Side-chain substitutions in a minibinder against a nickel transporter ATP-binding protein

A tryptophan sitting in a loop is the most distinctive residue of this site on the target, a bacterial nickel ABC transporter ATP-binding protein. All structures and effects described here came from computation, with nothing measured at the bench.

Target sequence: MSLIGKNLSFGYNKKNLLFKNVNICINSNDILGLQGFSGSGKTTLGKVLAGYLDSFSGKVEVDGKVYSQKTAGFHPVQIIHQHPEKSINPRWKMKEILQEADIDKEETMDIFQIREEWLERWPTELSGGELQRFCIARAFDKRTHYIIADEITTMLDGITQAELWKKIITLCKLRNIGLIIISHEQSLLEKLCDKIIDFELLK

Starting binder, 81 residues in three helices: HTEEERDREEEREEARRNVAMMRFKMALALGVPRQRGWELLVTLREDVDRYLPMAEDAEAARAFREARREIERAMAAVAAR

Predicted starting complex, target first:
């Protein structure tokens, strides 16, 4: 089972492509690092793979099925964004953020060290790191086959970062979830990933 | 002269297609659970904010600005639930 991007080309302007003829493949249970500078188009590639954008050419196949912006239903490729406060509705209590995901709530909260007392809080009452734990937890919906983690620990200290990644990777391996880690930090990717692709060489 | 007209028409068609897809995703976001819908709408707003500065055709730029206003209204609706 695999997530495959075949000959992907995209740009918000056809005359200035962000990337051209990109090929990327990750198997379930693999951990792939995608390295590159901020603004290089890595996040945009993640959006194409997760079905938020269609490439100008090429296709995305998830477990043998072709996916696009028009594909209905739950998308088995889930992206976790760098800035959780943008992804979370500020007018909801934190418990509502988890209610909608098909997860074992108690187990998932325990894994990602989400305290029960946080459920009754508003997003503005939590740190960015605490908010990100909720975003990570909901990405482990039982229907998820691949996760794209887009610079999700850049605001955490090194000890907290290492602990969180260990939990993410452990759960991905237990559930045969393929993981793409987007980061500009080569040392992080070298510690976590089975393979690292330099996006500048790929595009 | 003809090349420029062809480029503008291609941009308009691309913008119409992108806006149509954004409207489809907005309708989907309003029909899914609230947190998921919010996340979809935030992503759409980020996308339109990438399209706007790239739009050279006035009609394409207007279409993206209108789509952005629609996205903001949908976000308000989801937040109020």

At the start, binder helix 2 made most of the contacts, running from target Trp92 and Glu100 past Tyr52 to Tyr12. Each trial altered the parent, meaning the best binder up to that point, and was compared with it.

Trial 1 put serine in place of Trp38, and predicted binding was far weaker. From helix 2, the indole had rested against target Ile88, Asn89 and Pro90. With serine the binder could not be placed reliably, which suggests that the large ring helped seat it.

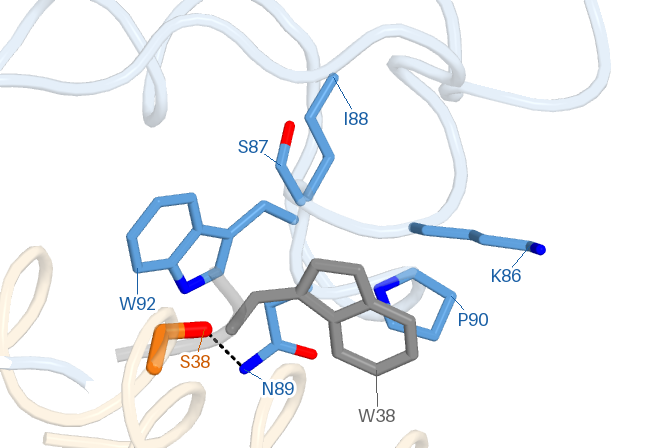
Serine (orange) in place of binder Trp38 (gray), with target residues including Ile88, Asn89, Pro90 and Trp92 in blue. Each close-up shows one of several predicted models, with close polar atoms joined by dashes; the description keeps to bonds found in a majority of the models.

Trial 2, threonine in place of Lys25 in helix 1, strengthened predicted binding and became the parent. Lysine had simply lain against target Gln69, whereas threonine also hydrogen-bonded to it. Binder Leu28 reached Gln69 too, and binder Gln35 gained a hydrogen bond to target Arg138, so the benefit may have been spread across the interface.

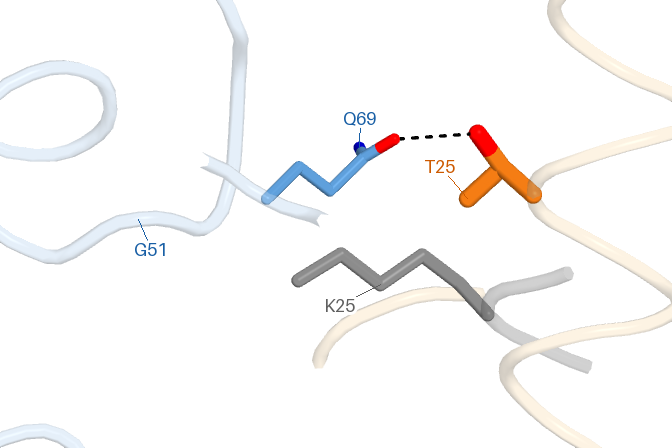
Threonine in place of Lys25, with target Gly51 and Gln69.

With isoleucine in place of Leu40 in trial 3, predicted binding was weaker. Leucine had touched both target Tyr52 and Gln69 from helix 2, but isoleucine kept only Tyr52. As the two are similarly hydrophobic, shape probably made the difference.

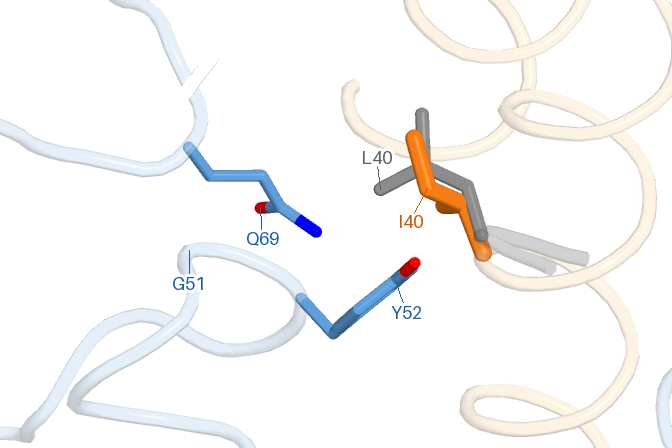
Isoleucine in place of Leu40, with target Gly51, Tyr52 and Gln69.

Trial 4 combined leucine in place of Gln35, tyrosine in place of Arg50 and leucine in place of Met54, all in helix 2. Predicted binding weakened. Leu35 could not form glutamine's side-chain hydrogen bonds to target Arg138 and the Ser87 backbone, and Leu54 lost methionine's contacts with target Tyr12 and Asn16. Together these losses apparently outweighed Tyr50's new contact with target Tyr12.

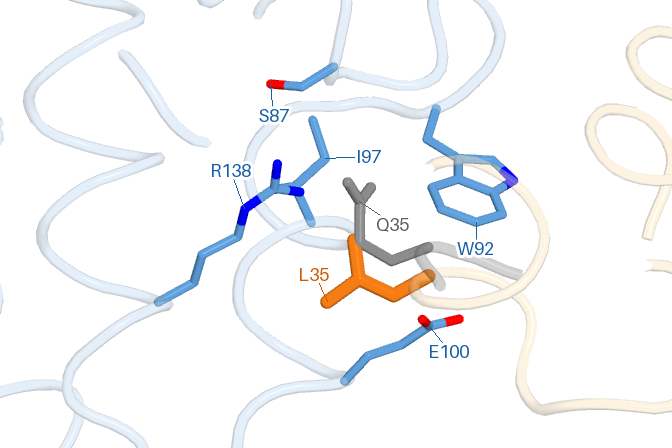
Leucine in place of Gln35, with target Ser87, Trp92, Glu100 and Arg138.

In trial 5, glutamate in place of Arg36, serine in place of Tyr51 and methionine in place of Ala79 made predicted binding much weaker. Arg36's hydrogen bond to the target Gly51 backbone vanished, and its replacement put a negative charge near target Glu100. Serine hardly reached target Tyr12, where the ring had rested. Either change could have been costly, despite Met79 meeting target Arg91.

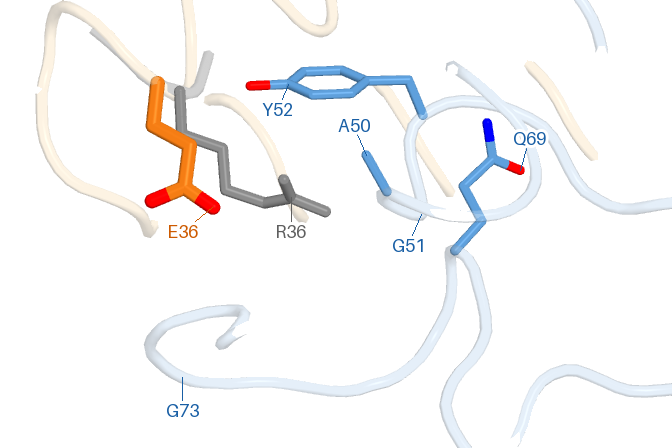
Glutamate in place of Arg36, with target Ala50, Gly51 and Tyr52.

Trial 6 introduced tryptophan in place of Arg34, leucine in place of Glu46 and glutamine in place of Ala76, giving far weaker predicted binding. Helix 2 lost its salt bridges from Arg34 to target Glu96 and from Glu46 to target Lys47. Trp34 spread over target Ile88, Asn89 and Trp92, but seemingly could not make up for the charge pairs. Gln76 found no lasting partner.

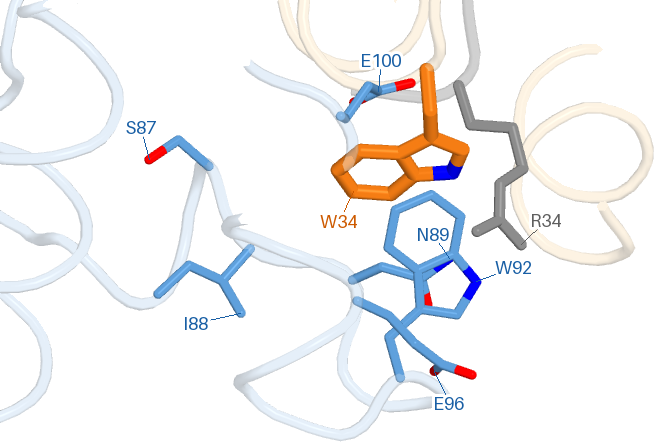
Tryptophan in place of Arg34, with target Ile88, Asn89, Trp92 and Glu96.

Trial 7 carried tryptophan in place of Thr25, valine in place of Leu40 and lysine in place of Arg50. Predicted binding was far weaker, and no dependable arrangement of the complex emerged. Thr25 and Leu40 had both met target Gln69, so enlarging one while shrinking the other may have spoiled the fit there.

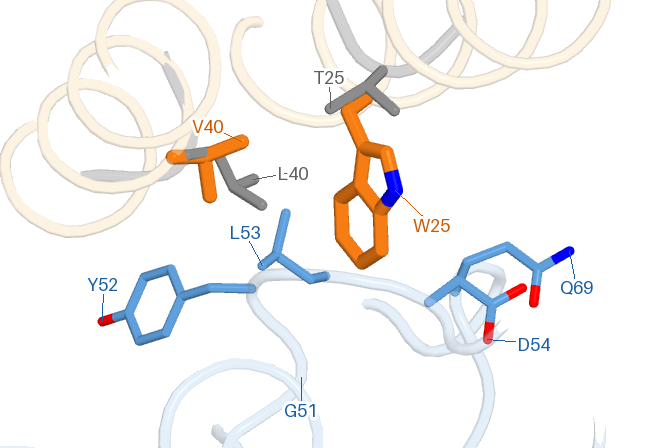
Tryptophan in place of Thr25 and valine in place of Leu40, with target Tyr52, Asp54 and Gln69.

Asparagine in place of Thr25, alone in trial 8, greatly weakened predicted binding. It touched and hydrogen-bonded to target Gln69 as threonine had, so its own contacts do not explain the result. Binder Leu28 and Leu40 both lost Gln69, hinting at a shift in the surrounding packing.

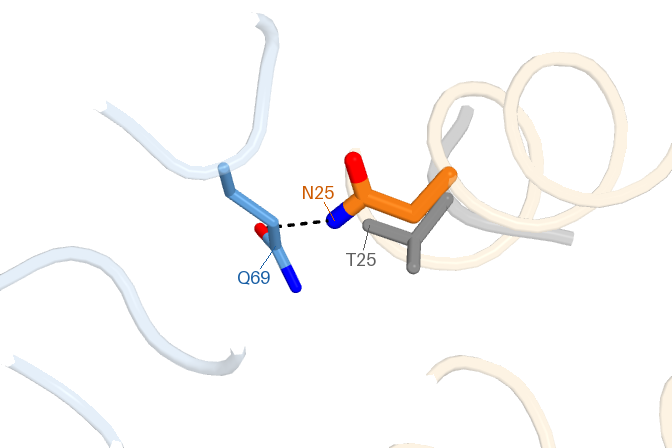
Asparagine in place of Thr25, with target Gln69.

Trial 9, lysine in place of Met54, left predicted binding about the same, and the parent stayed. Methionine had lain against target Tyr12 and Asn16, while lysine only grazed Asn16. That packing appeared dispensable in this parent.

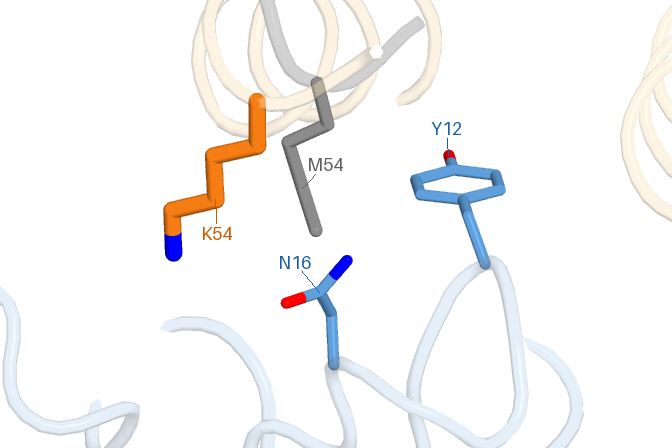
Lysine in place of Met54, with target Tyr12 and Asn16.

In trial 10, tryptophan in place of Val42 made no real difference to predicted binding and was not kept. The ring reached from helix 2 to lie along target Lys86, which valine had scarcely met. Covering a flexible lysine may simply be worth little.

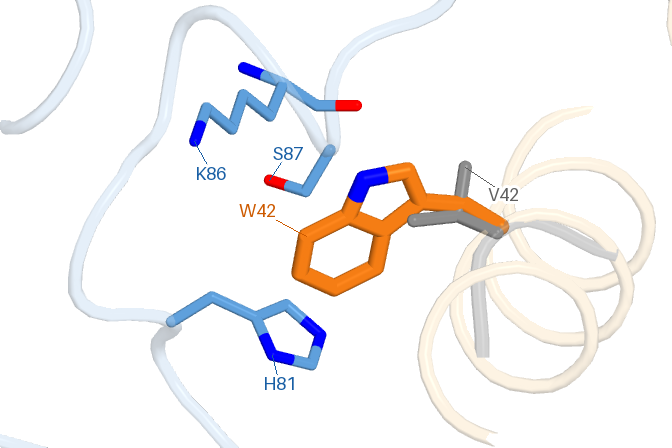
Tryptophan in place of Val42, with target His81, Lys86 and Ser87.

Trial 11 brought glycine in place of Glu14, arginine in place of Phe24 and phenylalanine in place of Tyr51. Predicted binding was far stronger, and all three were carried forward. In helix 1, positions 14 and 24 gave up contacts with target Asn13 and Lys70, respectively. Phe51 covered target Phe10, Gly11 and Tyr12, where tyrosine had met only Tyr12. Shedding the hydroxyl plausibly let the ring settle on this aromatic strand, though no substitution was tested alone.

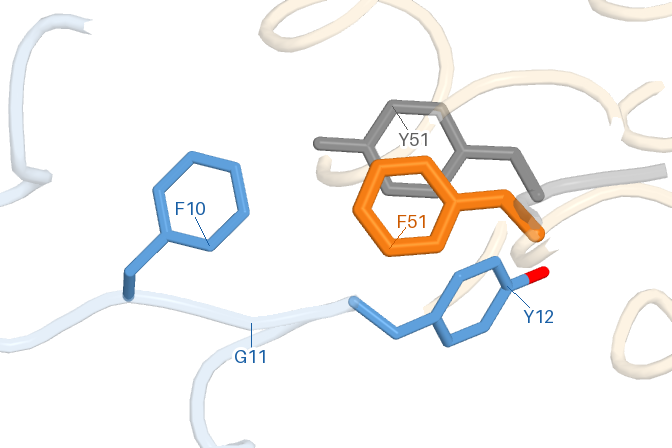
Phenylalanine in place of Tyr51, with target Phe10, Gly11 and Tyr12.

Glutamate in place of Met54 gave weaker predicted binding in trial 12. Contact with target Tyr12 was exchanged for a hydrogen bond to target Asn16. Since lysine had lost that contact harmlessly in an earlier parent, the negative charge may have been the problem.

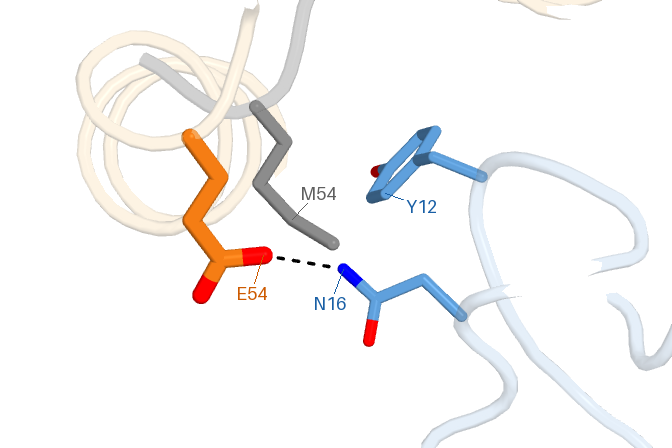
Glutamate in place of Met54, with target Tyr12 and Asn16.

Trial 13 put asparagine in place of Arg36, phenylalanine in place of Glu39 and tyrosine in place of Phe51, and predicted binding came out weaker. Phe39 occupied much the same patch as glutamate, but without the hydrogen bonds to target Tyr52 and His81 or the salt bridge to target Arg138. Position 36 traded hydrogen bonds to the target backbone at Gly51 and Gln69 for one at Ser87, and Tyr51 lost target Phe10. Any of these could have contributed.

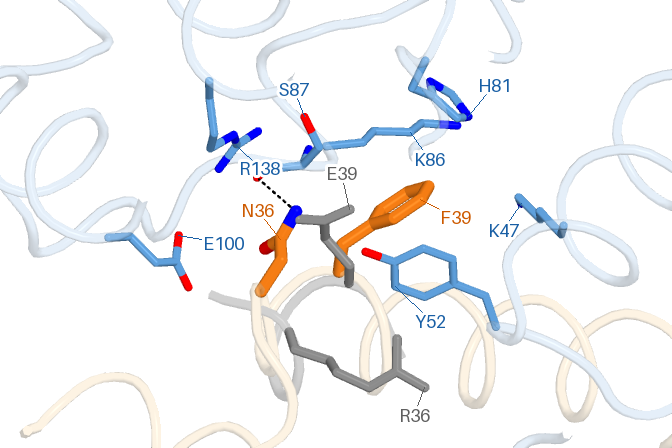
Phenylalanine in place of Glu39 and asparagine in place of Arg36, with target Tyr52, His81, Ser87 and Arg138.

Trial 14, lysine in place of Thr25, produced stronger predicted binding and a new parent. Leaving target Gln69, the lysine lay along target Leu53, hydrogen-bonded to the Gly51 backbone and formed a salt bridge with Asp54. It had made none of these contacts in the starting design, so the substitutions from trial 11 had presumably changed what it could reach.

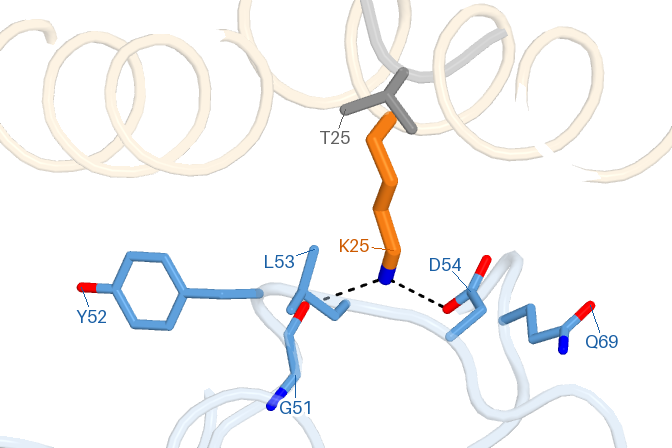
Lysine in place of Thr25, with target Gly51, Leu53, Asp54 and Gln69.

In trial 15, arginine in place of Gly31, leucine in place of Asp47 and glutamate in place of Ala79 strengthened predicted binding, and the set passed into the parent. On helix 3, Ala79 had only skimmed the target, whereas Glu79 hydrogen-bonded to target Asn89 and paired with Arg91. Leu47 offered target Phe10 a nonpolar neighbour while losing Leu53, and Arg31 just brushed target Lys70 and Ala72. The new salt bridge is a plausible contributor, but was not isolated.

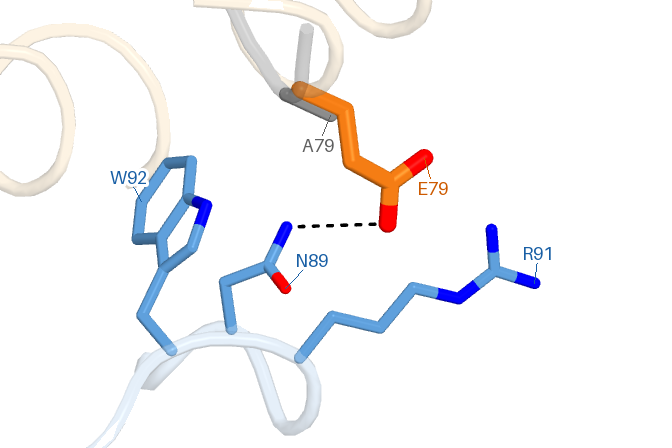
Glutamate in place of Ala79, with target Asn89, Arg91 and Trp92.

With aspartate in place of Glu11 in trial 16, predicted binding was essentially unchanged, and the parent was retained. The shorter acid on helix 1 still touched and hydrogen-bonded to target Tyr12, so either length seemed to serve.

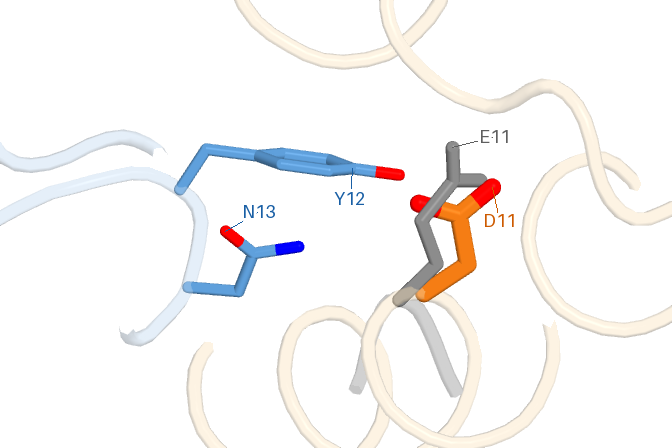
Aspartate in place of Glu11, with target Tyr12 and Asn13.

Trial 17 combined serine in place of Lys25, valine in place of Gln35 and tryptophan in place of Phe64. Predicted binding held about level, and the parent stood. Ser25 gave up lysine's contacts for a hydrogen bond to target Gln69. Val35 lost the hydrogen bonds to the target backbone at Ser87 and Asn89 but nestled against Trp92, Ile97 and Glu100, perhaps compensating. On helix 3, Trp64 met target Tyr12 as phenylalanine had.

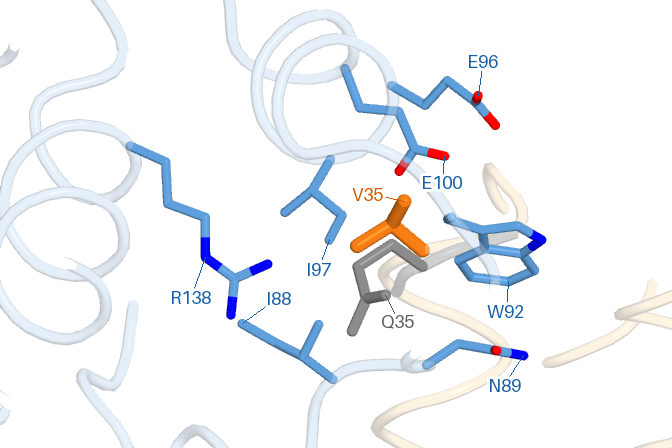
Valine in place of Gln35, with target Asn89, Trp92, Ile97 and Glu100.

The best design overall came from trial 15, with far stronger predicted binding than the start. It differed from the start by Gly14, Arg24, Arg31, Leu47, Phe51 and Glu79.

Final binder: HTEEERDREEEREGARRNVAMMRRKMALALRVPRQRGWELLVTLRELVDRFLPMAEDAEAARAFREARREIERAMAAVEAR

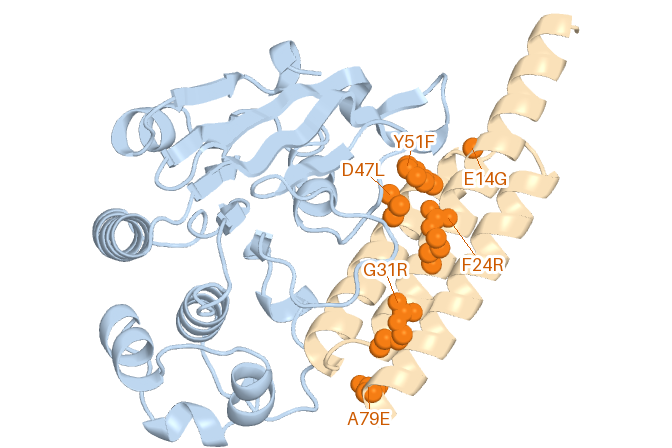
The final complex, with the target pale blue, the binder pale orange and side chains that differ from the start as orange spheres.

The predictions favor a binder that lays helix 2 across the site with an aromatic residue toward each end: Trp38 by target Asn89 and Trp92, and Phe51 by target Gly11 and Tyr12. Between them, they prefer leucine at position 40 against target Tyr52. They also favor matched charges, with Arg34 facing target Glu96, Glu39 facing target Arg138, Glu46 facing target Lys47 and Glu79 facing target Arg91, along with a hydrogen-bonding Arg36. Support for these charged residues and for Phe51 came only from combined substitutions.

At binder position 25, the predictions favor lysine when it can reach target Asp54, and threonine in the earlier setting where it faced target Gln69. Binder positions 11 and 42 tolerated the alternatives tried, as did 35 and 64 in one combination. The substitutions to avoid are serine at 38, isoleucine at 40, asparagine at 25 and glutamate at 54, and probably also a small residue at 51 or hydrophobic side chains in place of the salt bridges along helix 2.